User: A cysteine sits on a strand at the site I want to bind, on an Asp23/Gls24 family envelope stress response protein from the Terrabacteria group.

Target: MPIYKSTEYGNIQISLDAIASLAGGTITECYGVVGMASQKLLKDGLAELLKLENYSRGIVVRQNDEGLVLDLYIIALQGIKLSEVIYEAQKRVKYVLEKTLEVKCQAINVCVQGVRLSK

Starting minibinder: SEAMRRDLEEMRDRILAAKTKVENLTLVINYLSAAAVYVQQVLTDEFIEHVISLADQMIDSGKLAPESLARIRKFRAGLEKLLRRVRREKANN

Structure prediction before any mutation:
Amino acid sequence: MPIYKSTEYGNIQISLDAIASLAGGTITECYGVVGMASQKLLKDGLAELLKLENYSRGIVVRQNDEGLVLDLYIIALQGIKLSEVIYEAQKRVKYVLEKTLEVKCQAINVCVQGVRLSK
Amino acid sequence: SEAMRRDLEEMRDRILAAKTKVENLTLVINYLSAAAVYVQQVLTDEFIEHVISLADQMIDSGKLAPESLARIRKFRAGLEKLLRRVRREKANN
């Protein structure tokens, strides 16, 4: 469902795909983020057994009455503090989206799906 | 894995300090994904027991939003199953 804005020159329509592209571009530039998760993330073992957020998509954009909710599925750099990677990514993505698109982001959910040694 | 324990403890503290249901849920989602990755990397009974302990602390706190509580309980149940498997494999060596 696209976002509509009115200006003195007409209307602006912002697609959810455009929002996802901006969020993806922003988060992949964050320190400690190697890339977005692929659809083939889960194998046998822990993740399947735990049934944690079984989304293999890289970016999910949702809208509710209070704003946008983004779920960002990333691969993080191995050996760094994941809470710091997540926190800084949340702040950066929220800032860029709200400033660039003048929208309200209710939540930025960053889900680490795996780790990798290098970018 | 001492660094991973401290990291998860910090995340637990942020969850317990959350002031809104939305913040609480977001922080729980973040925690669970990180915890799953860490457990996968350090597949030992001692580490899994620690993560279960953190889950129990959060469950018993009364500070979790309803969806957060449901997610942590489900995660804890998965950890219990994994712990039994790890203990069984350790006993067979």

Advisor: Every structure and outcome here is computed, with no experimental confirmation. Each variant is compared with the baseline, the best design so far, and all changes are in the binder.

User: Is the p.Arg14Gly, p.Leu25Lys, p.Gly78Ala variant a weaker or stronger partner?

Advisor: Neither, by prediction, so the baseline stays. Binder Arg14 only grazes target Ser83 and Tyr87, and none of the new residues makes a lasting contact, which may explain the tolerance. Binder Asn30 loses its hydrogen bond to the target's Val110 backbone at no evident cost.

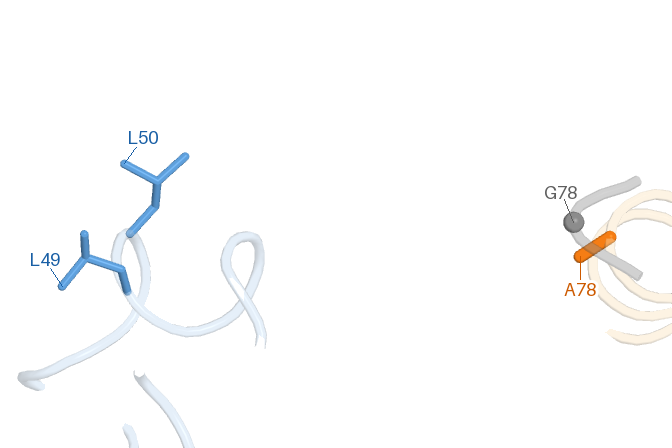
Here is p.Gly78Ala near target Leu49 and Leu50, with the old residue gray, the new orange and the target blue. The close-ups each come from a single predicted structure, whose polar contacts are dashed; some don't hold up in repeat predictions, and the text doesn't count them.

User: Does p.Leu79Ser gain or lose affinity?

Advisor: It loses much of its predicted affinity. Binder Leu79, in helix 4, just brushes target Leu50, yet serine leaves no reliable docking. A small polar residue may undermine the binder's own packing.

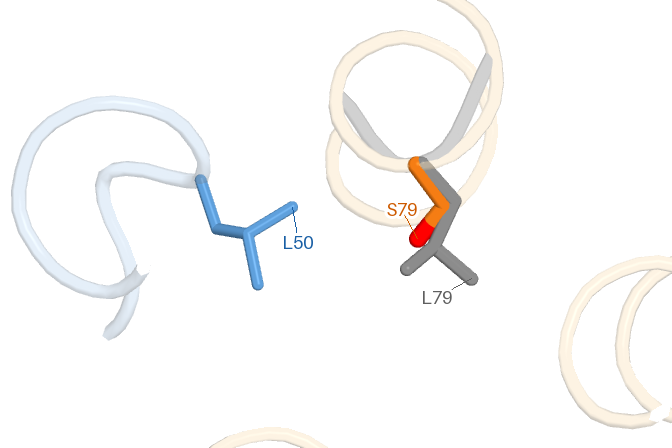
The p.Leu79Ser change is overlaid on the earlier pose beside target Leu50.

User: Classify the effect of p.Val22Leu with p.Arg71His on binding.

Advisor: Sharply decreased, in the prediction. Binder Val22 rests against target Gln106, while binder Arg71 skims target Glu53. The variant cannot be placed with confidence; crowding by leucine or loss of positive charge could be responsible.

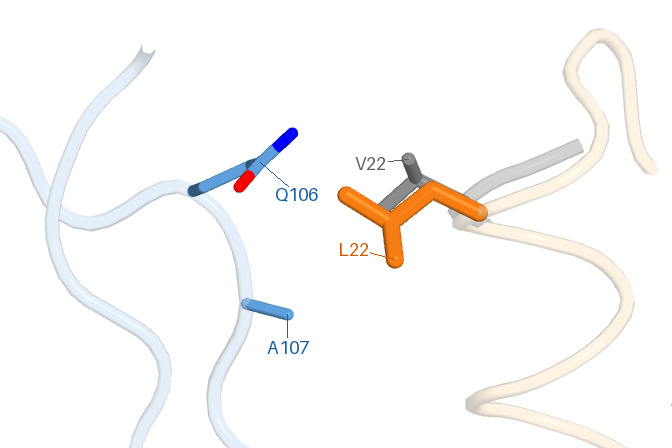
Target Gln106 and Ala107 appear with p.Val22Leu.

User: I'm worried p.Leu25Asn with p.Leu79Tyr might wreck binding. Should I be?

Advisor: No, predicted binding improves greatly, and this becomes the baseline. The contacts don't explain it: neither new residue steadily touches the target, and binder Asn30 loses its bond to target Val110. Tyrosine may supply bulk that serine lacks, but neither change can take sole credit.

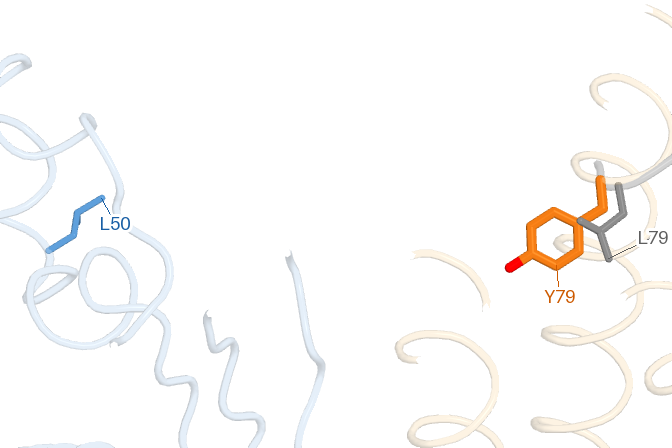
The p.Leu79Tyr change is shown with target Leu50.

User: Can p.Asp7Ile with p.Ser33Val be regarded as beneficial?

Advisor: No, it is predicted to be highly detrimental, leaving no dependable complex. Binder Asp7 hydrogen-bonds to the target backbone at Leu82 and Ser83, and binder Ser33 does so at target Val112. Neither hydrocarbon side chain can form hydrogen bonds, so either could be at fault.

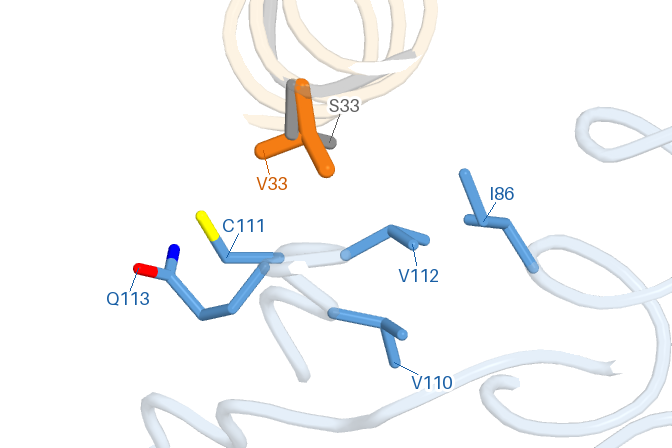
On the earlier pose, p.Ser33Val appears with target Ile86 and Val110 through Gln113.

User: Does combining p.Leu32Thr, p.Arg73Lys and p.Ala91Arg make a weaker or stronger partner?

Advisor: Stronger, the prediction suggests, and all three join the baseline. These positions have no stable target contact before or after, so the interface offers no explanation.

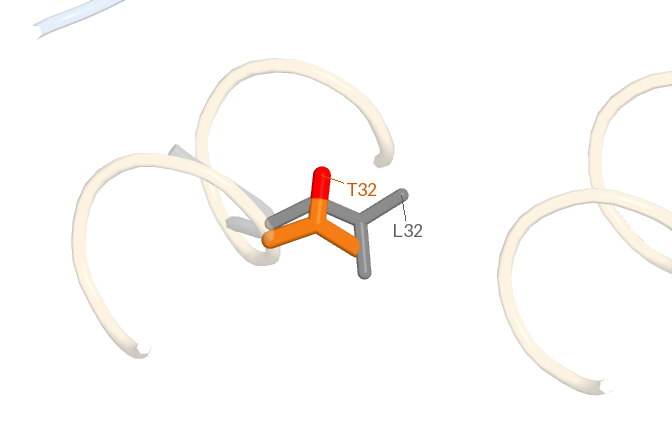
The p.Leu32Thr change has no target residue near enough to draw.

User: Explain whether p.Glu10Asp, p.Arg14Lys and p.Ile29Val together gain or lose affinity.

Advisor: They lose heavily in modelled affinity. Binder Asp10 keeps the salt bridge to target Lys81, but Lys14 gives up the contact arginine now makes with target Tyr87, and Val29 scarcely reaches target Asn109, where isoleucine packs. Binder Thr26 also loses its hydrogen bond to that asparagine, and binder Val37 its contact with target Val115. Several conservative shortenings may add up to a looser fit.

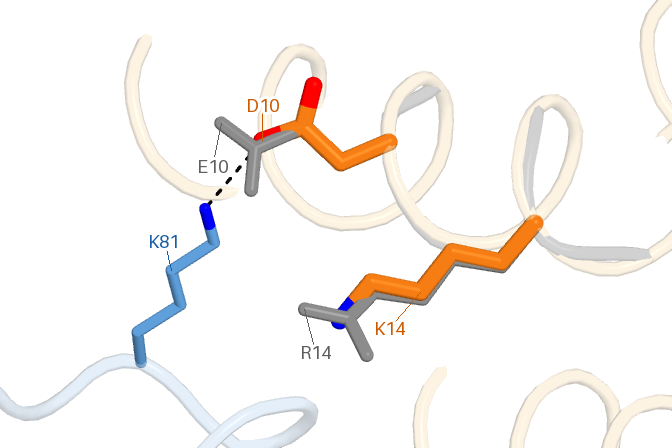
The p.Glu10Asp and p.Arg14Lys changes appear with target Lys81, the old binder overlaid on the new pose.

User: How would you classify binding after p.Glu10Asp with p.Arg14Tyr?

Advisor: Greatly decreased, as computed, with no trustworthy placement. In the baseline, Glu10 pairs with target Lys81 and Arg14 lies against target Tyr87. The shorter acid features in both this setback and the previous one, but never alone, and the rigid ring could also fit poorly.

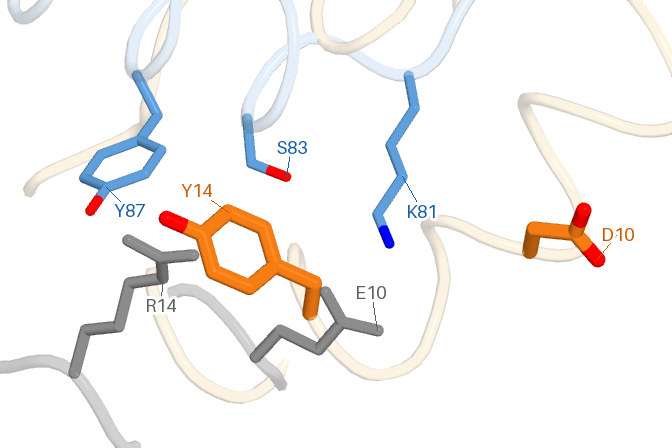
Target Lys81, Ser83 and Tyr87 accompany p.Arg14Tyr and p.Glu10Asp on the earlier pose.

User: Should I worry about p.Arg14Met with p.Tyr38Phe?

Advisor: Yes, binding is predicted to worsen severely, and the docking becomes uncertain. Binder Tyr38 presses against target Leu82 and hydrogen-bonds to its backbone. Phenylalanine keeps the ring but lacks the hydroxyl, a plausible cause, although replacing the arginine beside target Tyr87 may contribute.

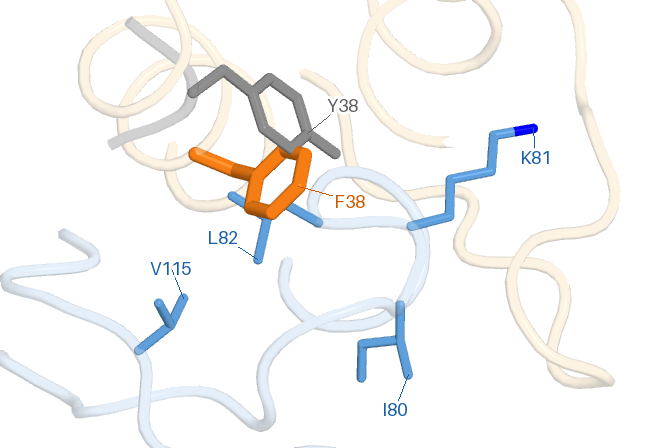
The p.Tyr38Phe change is superimposed on the earlier pose near target Ile80, Lys81, Leu82 and Val115.

User: Is the combination of p.Asp7Glu, p.Asn30Ser and p.Val37Ala beneficial?

Advisor: No, it is predicted to be inconsequential, and it isn't carried forward. Binder Glu7 preserves aspartate's hydrogen bonds, suggesting that the carboxylate matters more than its reach. Binder Ser30 still meets target Ile86 but drops the bond to Gln90, while binder Ala37 keeps target Val112 and releases Leu82 and Val115. Binder Arg14 also leaves target Tyr87. New contacts may compensate: binder Tyr38 bonds to the target's Ile80 backbone, and binder Gln41 settles against target Gln78 and Val115.

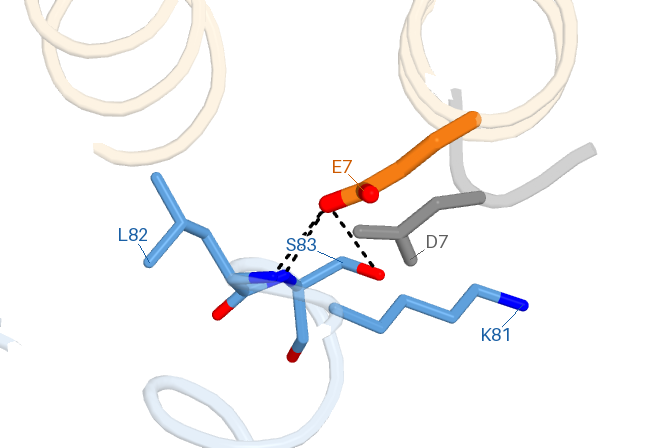
Target Lys81, Leu82 and Ser83 are drawn with p.Asp7Glu.

User: Is the p.Gln41Lys variant a weaker or stronger partner?

Advisor: Weaker, it appears from the prediction. Binder Gln41 only grazes target Gln78 and Val115, whereas lysine packs and hydrogen-bonds with Gln78. Meanwhile, binder Asp7 stops packing against target Ser83. An added hydrogen bond need not improve the whole interface.

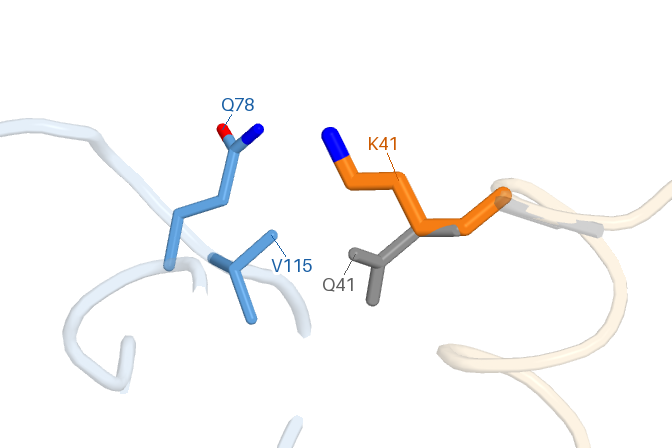
The p.Gln41Lys change appears beside target Gln78 and Val115.

User: Does p.Asp7Ala with p.Glu10Ile gain or lose affinity?

Advisor: It is expected to lose a great deal, and no convincing complex emerges. Both acids disappear: the one bonding to target Leu82 and Ser83, and the one pairing with target Lys81. Nonpolar replacements probably leave that polar patch without partners.

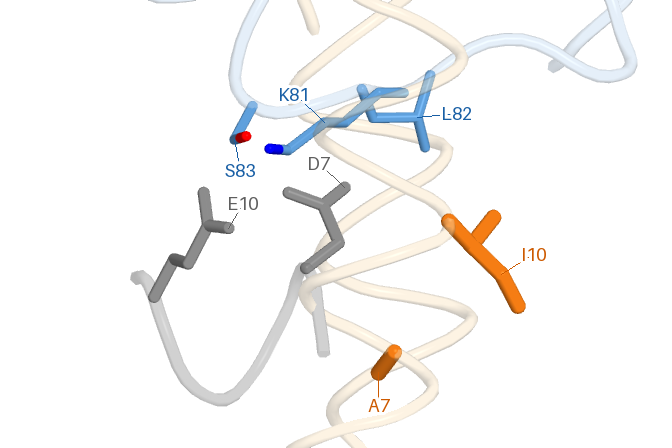
On the earlier pose, p.Asp7Ala and p.Glu10Ile appear with target Lys81, Leu82 and Ser83.

User: Classify the effect of p.Arg14Tyr with p.Ser33Tyr.

Advisor: Predicted binding is much decreased, with no settled orientation. Binder Ser33 lies against target Cys111 and bonds to the neighbouring Val112 backbone, where an aromatic ring probably lacks room. The change facing target Tyr87 prevents a clean attribution.

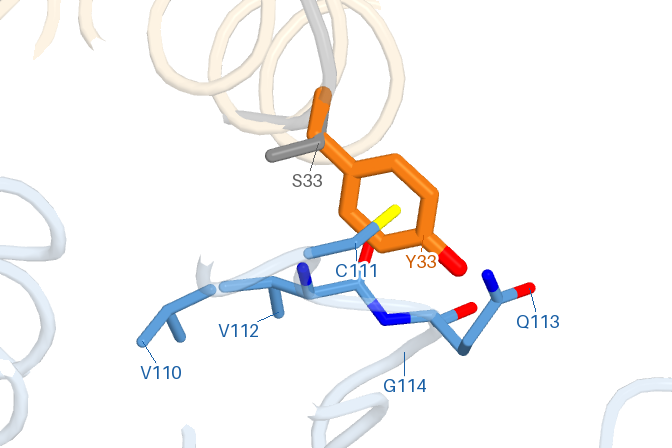
The p.Ser33Tyr change is laid onto the earlier pose along target Val110 through Gly114.

User: I'm worried about p.Tyr38Met. Should I be?

Advisor: Yes, modelled binding is far worse, and the binder finds no reliable position. This change isolates Tyr38. Methionine is hydrophobic but has neither the ring that meets target Leu82 nor the hydroxyl that bonds to its backbone, so a greasy side chain alone seems insufficient.

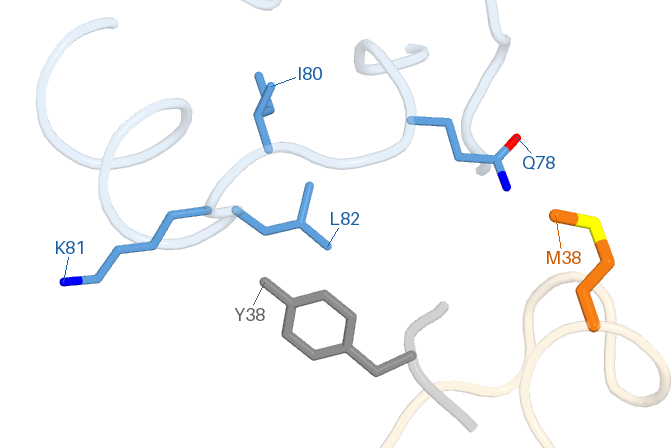
Target Gln78, Ile80, Lys81 and Leu82 are shown with p.Tyr38Met on the earlier pose.

User: Can p.Ile72Met be regarded as beneficial?

Advisor: Yes, it is predicted to help, and it enters the baseline. Neither residue steadily contacts the target, but binder Asn30 regains its bond to the target's Val110 backbone and binder Gln41 packs against target Val115. Flexible methionine may let the binder's helices settle differently.

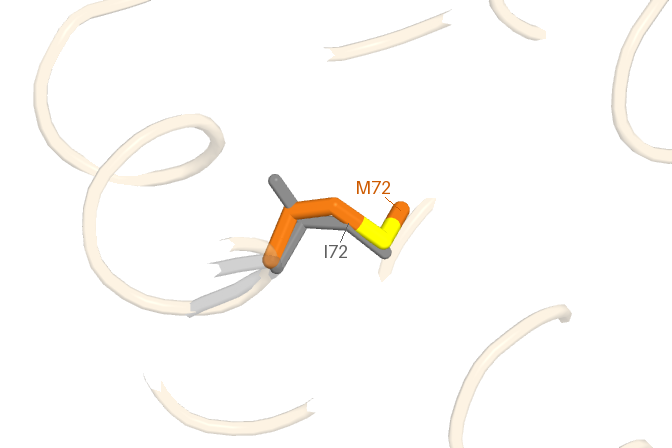
The p.Ile72Met change is shown with the old binder on the new pose and no target residue in range.

User: Does p.Asp7Trp with p.Asn30Val make a weaker or stronger partner?

Advisor: Far weaker, by prediction, with no credible docking. Tryptophan replaces the carboxylate that bonds to target Leu82 and Ser83, and valine removes the amide that bonds to target Gln90 and Val110. Lost hydrogen bonds and added bulk are both plausible causes.

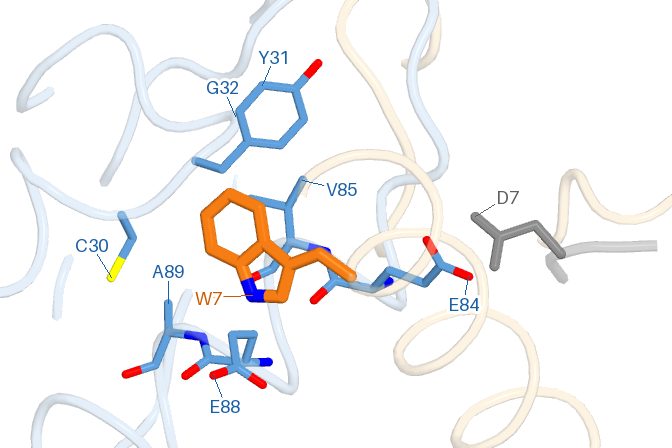
Overlaid on the earlier pose, p.Asp7Trp is drawn with target residues including Tyr31, Glu84, Val85 and Glu88.

User: Which design is best overall, and what does this target want?

Advisor: The best carries p.Leu25Asn, p.Leu32Thr, p.Ile72Met, p.Arg73Lys, p.Leu79Tyr and p.Ala91Arg, and is predicted to bind far better than the start.

Its sequence is: SEAMRRDLEEMRDRILAAKTKVENNTLVINYTSAAAVYVQQVLTDEFIEHVISLADQMIDSGKLAPESLARMKKFRAGYEKLLRRVRREKRNN

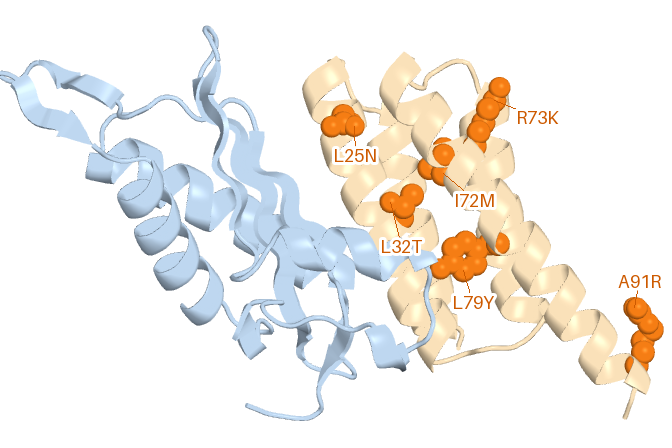
The final complex shows the target in pale blue, the binder in pale orange and the changed side chains as orange spheres.

None of the retained side chains steadily touches the target, so the predictions favor preserving the contact face while adjusting the scaffold behind it.

On binder helix 1, they favor an acid at position 7 for target Leu82 and Ser83, and glutamate at 10 for target Lys81. On helix 2, Tyr38 has the clearest support, offering target Leu82 both ring and hydroxyl. Evidence from combined changes also favors small, polar Ser33 against target Cys111 and Val112, and binder Thr26 and Ile29 in reach of target Asn109. Binder Asn30 and Val37 add hydrogen bonding and packing, though both can shrink in one combination.

The predictions argue against nonpolar replacements for the acids, extra bulk at binder position 33, lysine at 41, serine at 79, and giving up the tyrosine at 38.